Client: My target is the sulfur carrier subunit of molybdopterin synthase from an Alphaproteobacteria bacterium. The site spans strands, neighboring loops and the C-terminal tail.

Target: MPDITIHIQFYGAFRKFGASQSITLASGSNVTQVKQALSETLGALVHDSVLANDNAVLPNSYVFEEDAILCILPPVCGG

Starting minibinder: HNKFNKEFYEKAKKFLKKNYPDLLKDIEEVEATGDEEKTFELLAKFIKLLLQQYEQTGDEEAEELEKILAAA

The predicted pose of the binder on its target:
């Protein structure tokens, strides 16, 4: 069973919890599952947050097949 | 060589100061390290990601962010 490591850099209001976190999940996990794991550290706000790689915001359905480096931003107003 | 785009830098920081002051604080922390390349990269990353979010809603901020990114 392959596990993957997701490293998440914290920004904005999330910085009060630290600079970053690494989580280990099964390959094939999606953004919703990453957010669920992060919610233990960052709380429920994470579910409305922006999770992104260097280039793009990732939708909740996005699937991770390999290790990744992401960032998380607080929710964007107007949306 | 230093590819510093002052117009982008000033406009992007002004946008964050008005709308996302906690993100501006993150930029200022990187600035304090003296690493201009990382500062520019993080600032550009924030503006690019925010643009993607606003484009989904069609908000006027998307046009402003497009103009800011075009200066880079």
């Amino acid at each position: 069973m392959p596990d993957i490591t997701i490293h998440i850099q914290f920004y904005g209001a999330f910085r009060k919890f630290g600079a970053s976190q690494s989580i280990t999940l099964a390959s094939g996990s999606n953004v919703t599952q990453v957010k669920q794991a992060l919610s233990e550290t960052l709380g429920a706000l994470v579910h409305d947050s922006v999770l992104a790689n260097d280039n793009a915001v990732l939708p909740n359905s996005y699937v991770f097949e390999e290790d990744a480096i992401l960032c998380i931003l607080p929710p964007v107003c107007g949306g | 060589h230093n590819k510093f785009n002052k117009e982008f830098y000033e406009k992007a920081k002004k946008f964050l100061k008005k709308n996302y002051p906690d993100l501006l604080k993150d930029i200022e922390e990187v600035e304090a390290t003296g690493d201009e390349e990382k500062t520019f990269e993080l600032l550009a990353k924030f503006i690019k990601l925010l643009l993607q979010q606003y484009e989904q809603t069609g908000d006027e901020e998307a046009e402003e962010l497009e103009k800011i990114l075009a200066a880079a």

Consultant: The binder's second helix lies against target Y11, G12 and R15, while its third runs past target A52 through V57, L73 and V76. All structures and binding effects here are computed, not measured. Each trial is compared with the reference, the best design so far.

Client: What about K6→A/T57→K? Neither binder residue has a steady target contact.

Consultant: The pair is predicted to be harmless, ranking about level, so the reference stays. K57 packs against target V76 and hydrogen-bonds to its backbone, without evident benefit.

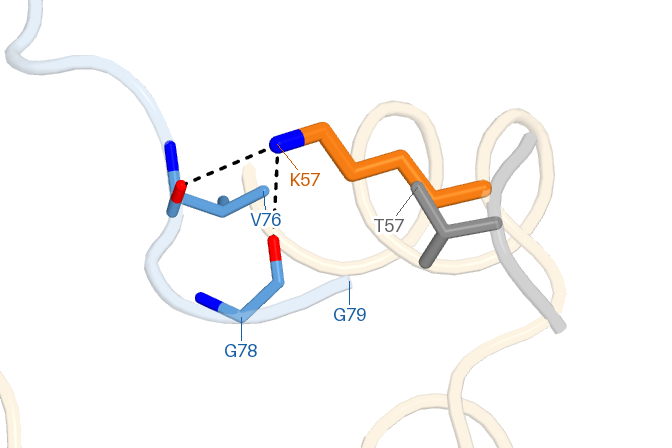
T57→K near target V76, G78 and G79, with the old side chain gray, the new orange and target residues blue. Dashes in these pictures mark polar contacts in a single prediction; the text goes by what most predictions agree on, which may be fewer bonds.

Client: And E29→K/K48→G? E29 forms a salt bridge with target R15; K48 grazes target N55.

Consultant: That is a large predicted loss, with no reliable binding arrangement. Lysine may repel the arginine, and glycine may loosen the third helix.

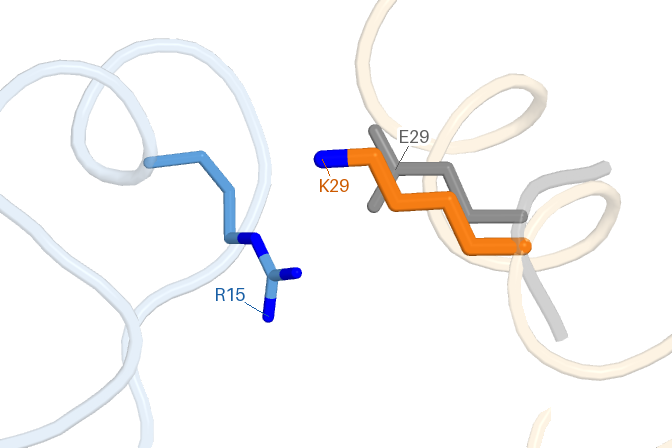
E29→K beside target R15.

Client: Consider D26→T/Q52→Y. D26 touches target Y11, hydrogen-bonds to G12's backbone and pairs with R15. Q52 rests on target A56 and hydrogen-bonds to the N55 and V57 backbones.

Consultant: It ranks lower. T26 keeps only target Y11, and Y52 simply leans on target V57. Losing those polar links probably outweighs a new hydrogen bond from binder Q53 to target P74's backbone.

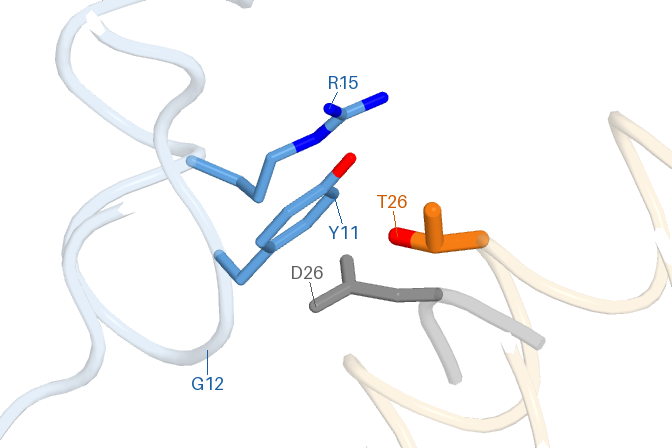
D26→T with target Y11, G12 and R15.

Client: What of D26→E/L50→F? D26 has those same partners, and L50 brushes target V76.

Consultant: This is computed to be strongly unfavorable, and no dependable complex emerges. Glutamate keeps the charge but may overshoot aspartate's partners, or phenylalanine may crowd its surroundings.

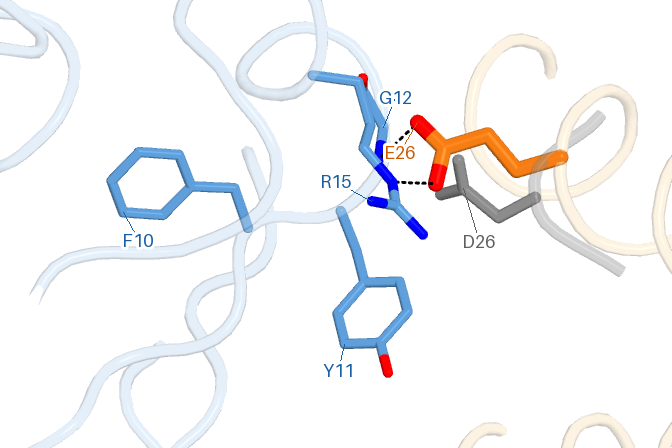
D26→E near target F10, Y11, G12 and R15.

Client: How about Y20→E/V30→E? Y20, in a loop, skims target V76 and C77; V30 has no lasting contact.

Consultant: A predicted gain makes this the new reference. E20 only grazes target V76, E30 finds no partner, and binder L49 loses target V57, so contacts don't explain it.

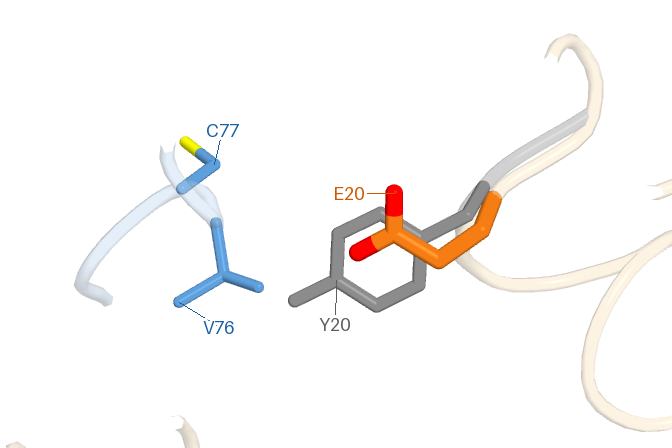
Y20→E near target V76 and C77.

Client: Next is Q53→M/E61→K. Q53 sits against target V50 and V76, while E61 has no steady partner.

Consultant: These are predicted to stabilize the complex, and both carry forward. M53 keeps those contacts and adds target L73. A flexible, nonpolar side chain plausibly suits this hydrophobic patch, though K61 could contribute without touching the target.

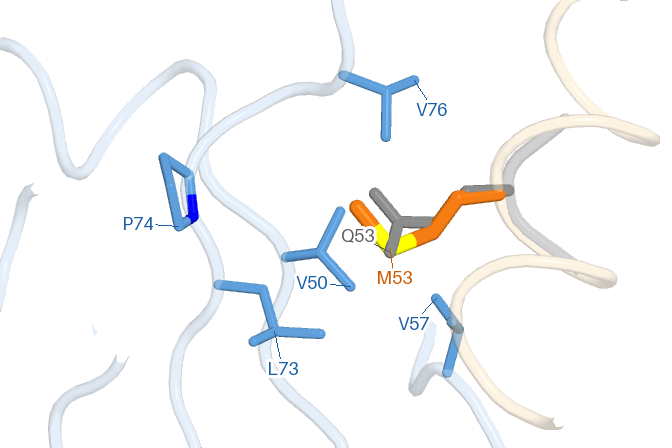
Q53→M with target V50, V57, L73, P74 and V76.

Client: And K25→A/D59→S? K25 makes no regular contact; D59 lightly touches target C77.

Consultant: The design ranks higher and becomes the reference. S59 brushes target G78, and binder Q52 gains packing against target V57. Alanine may also favor the helix, but the cause is unclear.

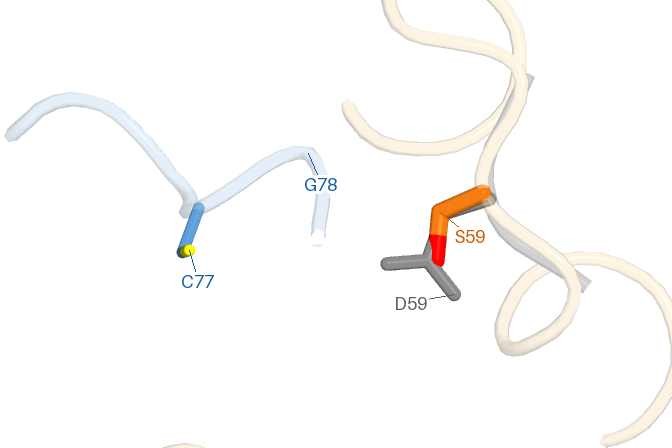
D59→S near target C77 and G78.

Client: What about K45→F/Y54→L? K45 forms a salt bridge with target D54, and binder Y54 rests on target V76.

Consultant: They are predicted to be very harmful. F45 touches target N53, D54 and C71, and L54 retains target V76. But the salt bridge disappears, as does binder Q52's hydrogen bond to target N55. Added packing seems a poor substitute for charge pairing.

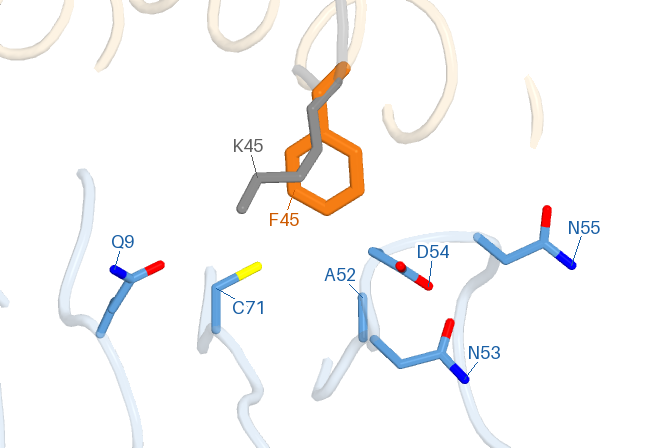
K45→F among target Q9, A52, N53, D54, N55 and C71.

Client: Take L23→V/F46→N. Both lie against target Y11, and F46 also meets target L73.

Consultant: The predicted loss is large, leaving the binder's placement uncertain. A shorter side chain and a polar one likely strip away the nonpolar cover around that tyrosine.

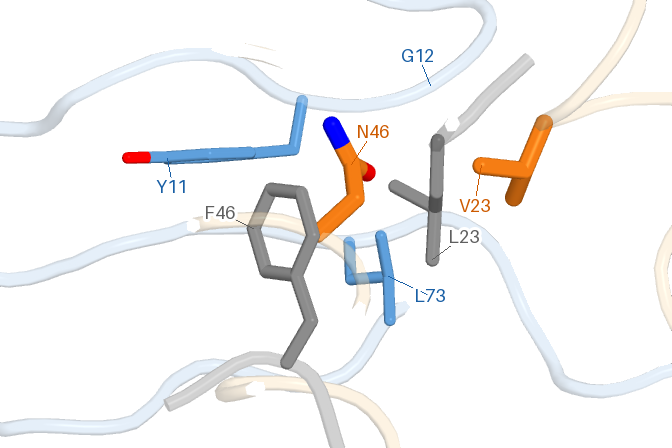
F46→N and L23→V around target Y11, G12 and L73.

Client: And D26→Y/E29→Y? In this reference, D26 contacts target Y11 and G12's backbone, while E29 pairs with target R15.

Consultant: It ranks far lower, without a trustworthy docked structure. Two bulky rings remove the negative charges near the arginine and may not fit.

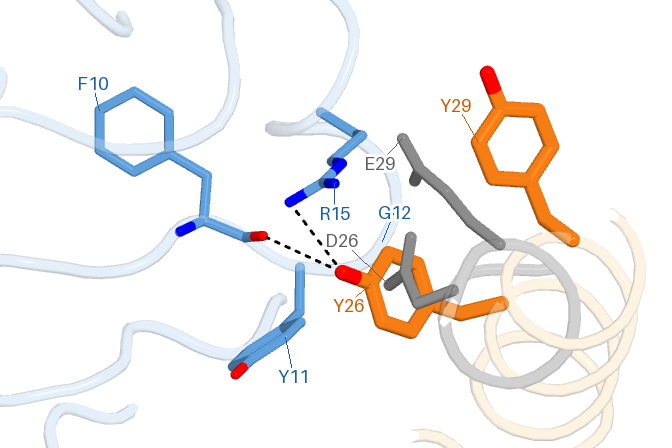
D26→Y and E29→Y near target F10, Y11, G12 and R15.

Client: How does E20→I/L49→Y fare? E20 grazes target V76; L49 nestles against target A52, A56 and L73.

Consultant: It is predicted to destabilize the complex greatly. I20 packs on target V76, and Y49 adds target V57 and a hydrogen bond to N53's backbone. However, binder K48 loses a hydrogen bond to target N55, and binder M53 loses target L73. The ring may displace its neighbors.

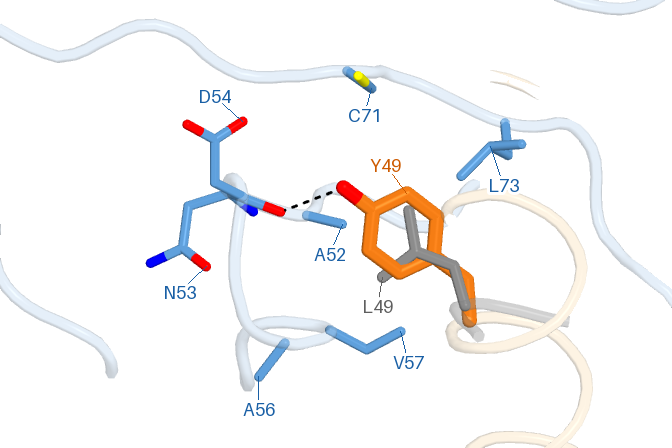
L49→Y amid target A52, N53, D54, A56, V57, C71 and L73.

Client: What about L49→I/Y54→H, starting from those same L49 contacts and Y54's contact with target V76?

Consultant: That is computed to be unfavorable. H54 retains target V76, but I49 loses target A56, and binder M53 trades target L73 for P75. Leucine's shape may matter, as may histidine's greater polarity.

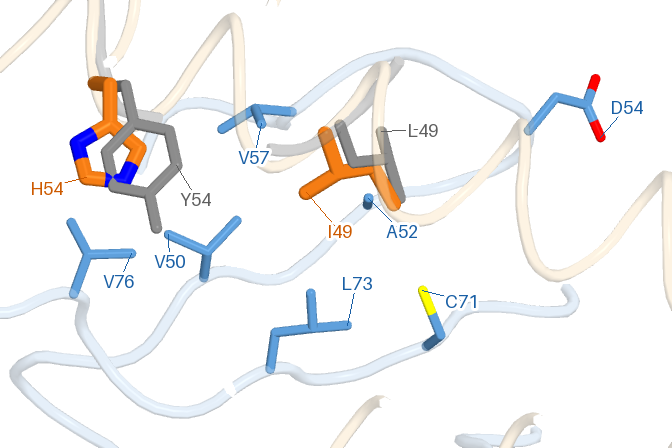
L49→I and Y54→H with target V50, A52, D54, V57, C71, L73 and V76.

Client: And Q56→L/S59→Y? They only skim target V57 and G78, respectively.

Consultant: The pair ranks much lower. L56 still skims target V57, and Y59 brushes target V76. Such faint contacts leave the drop unexplained.

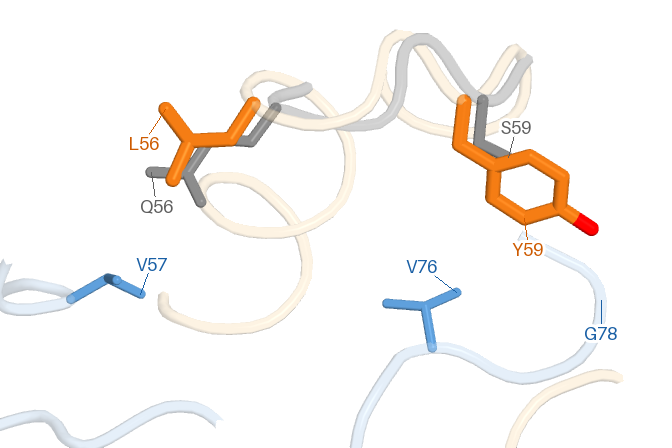
S59→Y and Q56→L near target V57, V76 and G78.

Client: Consider L42→H/Q52→N. L42 lies on target Y11; Q52 touches target A56 and V57 and hydrogen-bonds to the N55 and V57 backbones.

Consultant: This is predicted to be severely harmful, with no convincing bound arrangement. Asparagine may be too short to reach the backbone, and histidine may suit the nonpolar contact poorly.

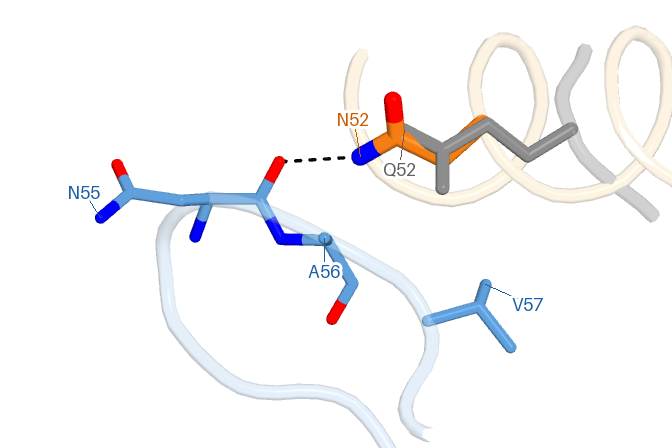
Q52→N beside target N55, A56 and V57.

Client: What of L42→V/L49→A? Those leucines cover target Y11 and target A52, A56 and L73, respectively.

Consultant: It brings a large predicted loss. V42 still reaches target Y11, but A49 makes only faint contacts, and binder K48 and Q52 lose their hydrogen bonds to target N55. Alanine probably leaves a gap.

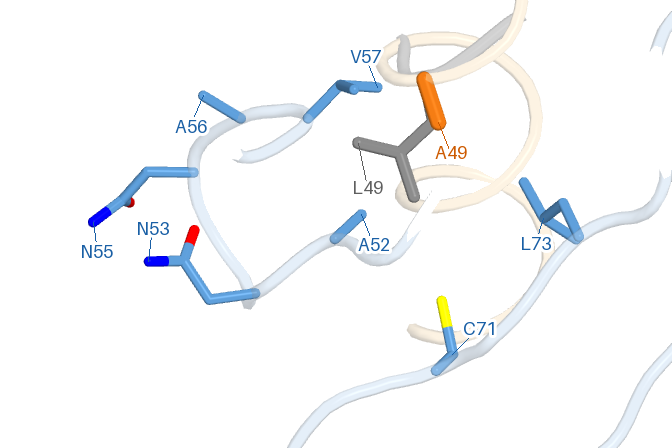
L49→A with target A52, N53, N55, A56, V57, C71 and L73.

Client: And T57→K/E63→K? T57 now grazes target V76 and G78; E63 has no steady contact.

Consultant: The pair is predicted to be helpful and becomes the reference. K57 packs against target V76, while K63 has no partner. Since T57→K brought no gain alongside K6→A, the benefit may depend on K63 or the intervening changes.

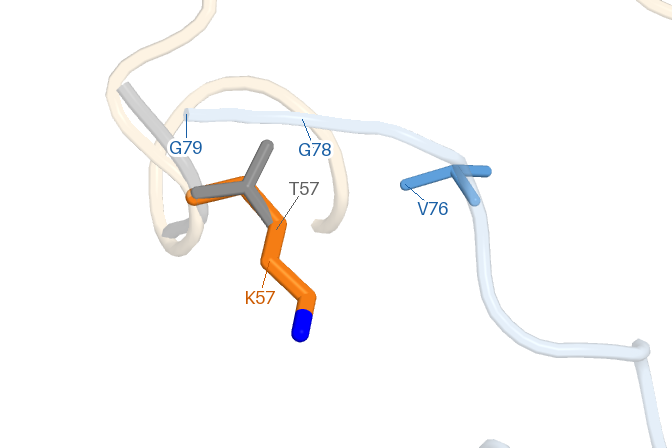
T57→K beside target V76, G78 and G79.

Client: Which design is best overall?

Consultant: This one, carrying Y20→E/K25→A/V30→E/Q53→M/T57→K/D59→S/E61→K/E63→K. It ranks far higher than the start, with a confidently predicted interface.

Final design: HNKFNKEFYEKAKKFLKKNEPDLLADIEEEEATGDEEKTFELLAKFIKLLLQMYEQKGSEKAKELEKILAAA

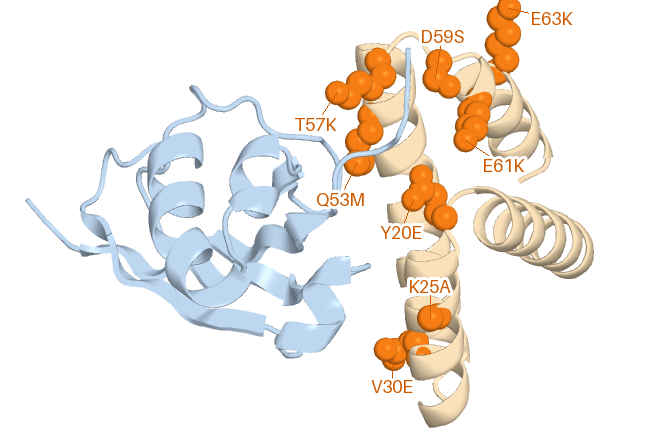
The final complex, with the target pale blue, the binder pale orange and changed side chains as orange spheres.

Client: What does this target want from a binder?

Consultant: The predictions favor a nonpolar core: binder L23, L42 and F46 around target Y11, leucine at 49 against target A52, A56 and L73, and methionine at 53 against target V50, L73 and V76. Binder Y54 and K57 also cover that valine.

Around this core, they favor polar side chains of matching reach and charge: binder D26 for target G12's backbone, E29 for target R15, K45 for target D54, K48 for target N55, and Q52 for the target's N55 and V57 backbones.

They argue against removing those charges, shrinking or polarizing the core, and placing aromatic rings at binder 26, 29, 45, 49 or 52. Because changes came in pairs, each position's role remains an inference, and extra contacts alone do not ensure a predicted gain.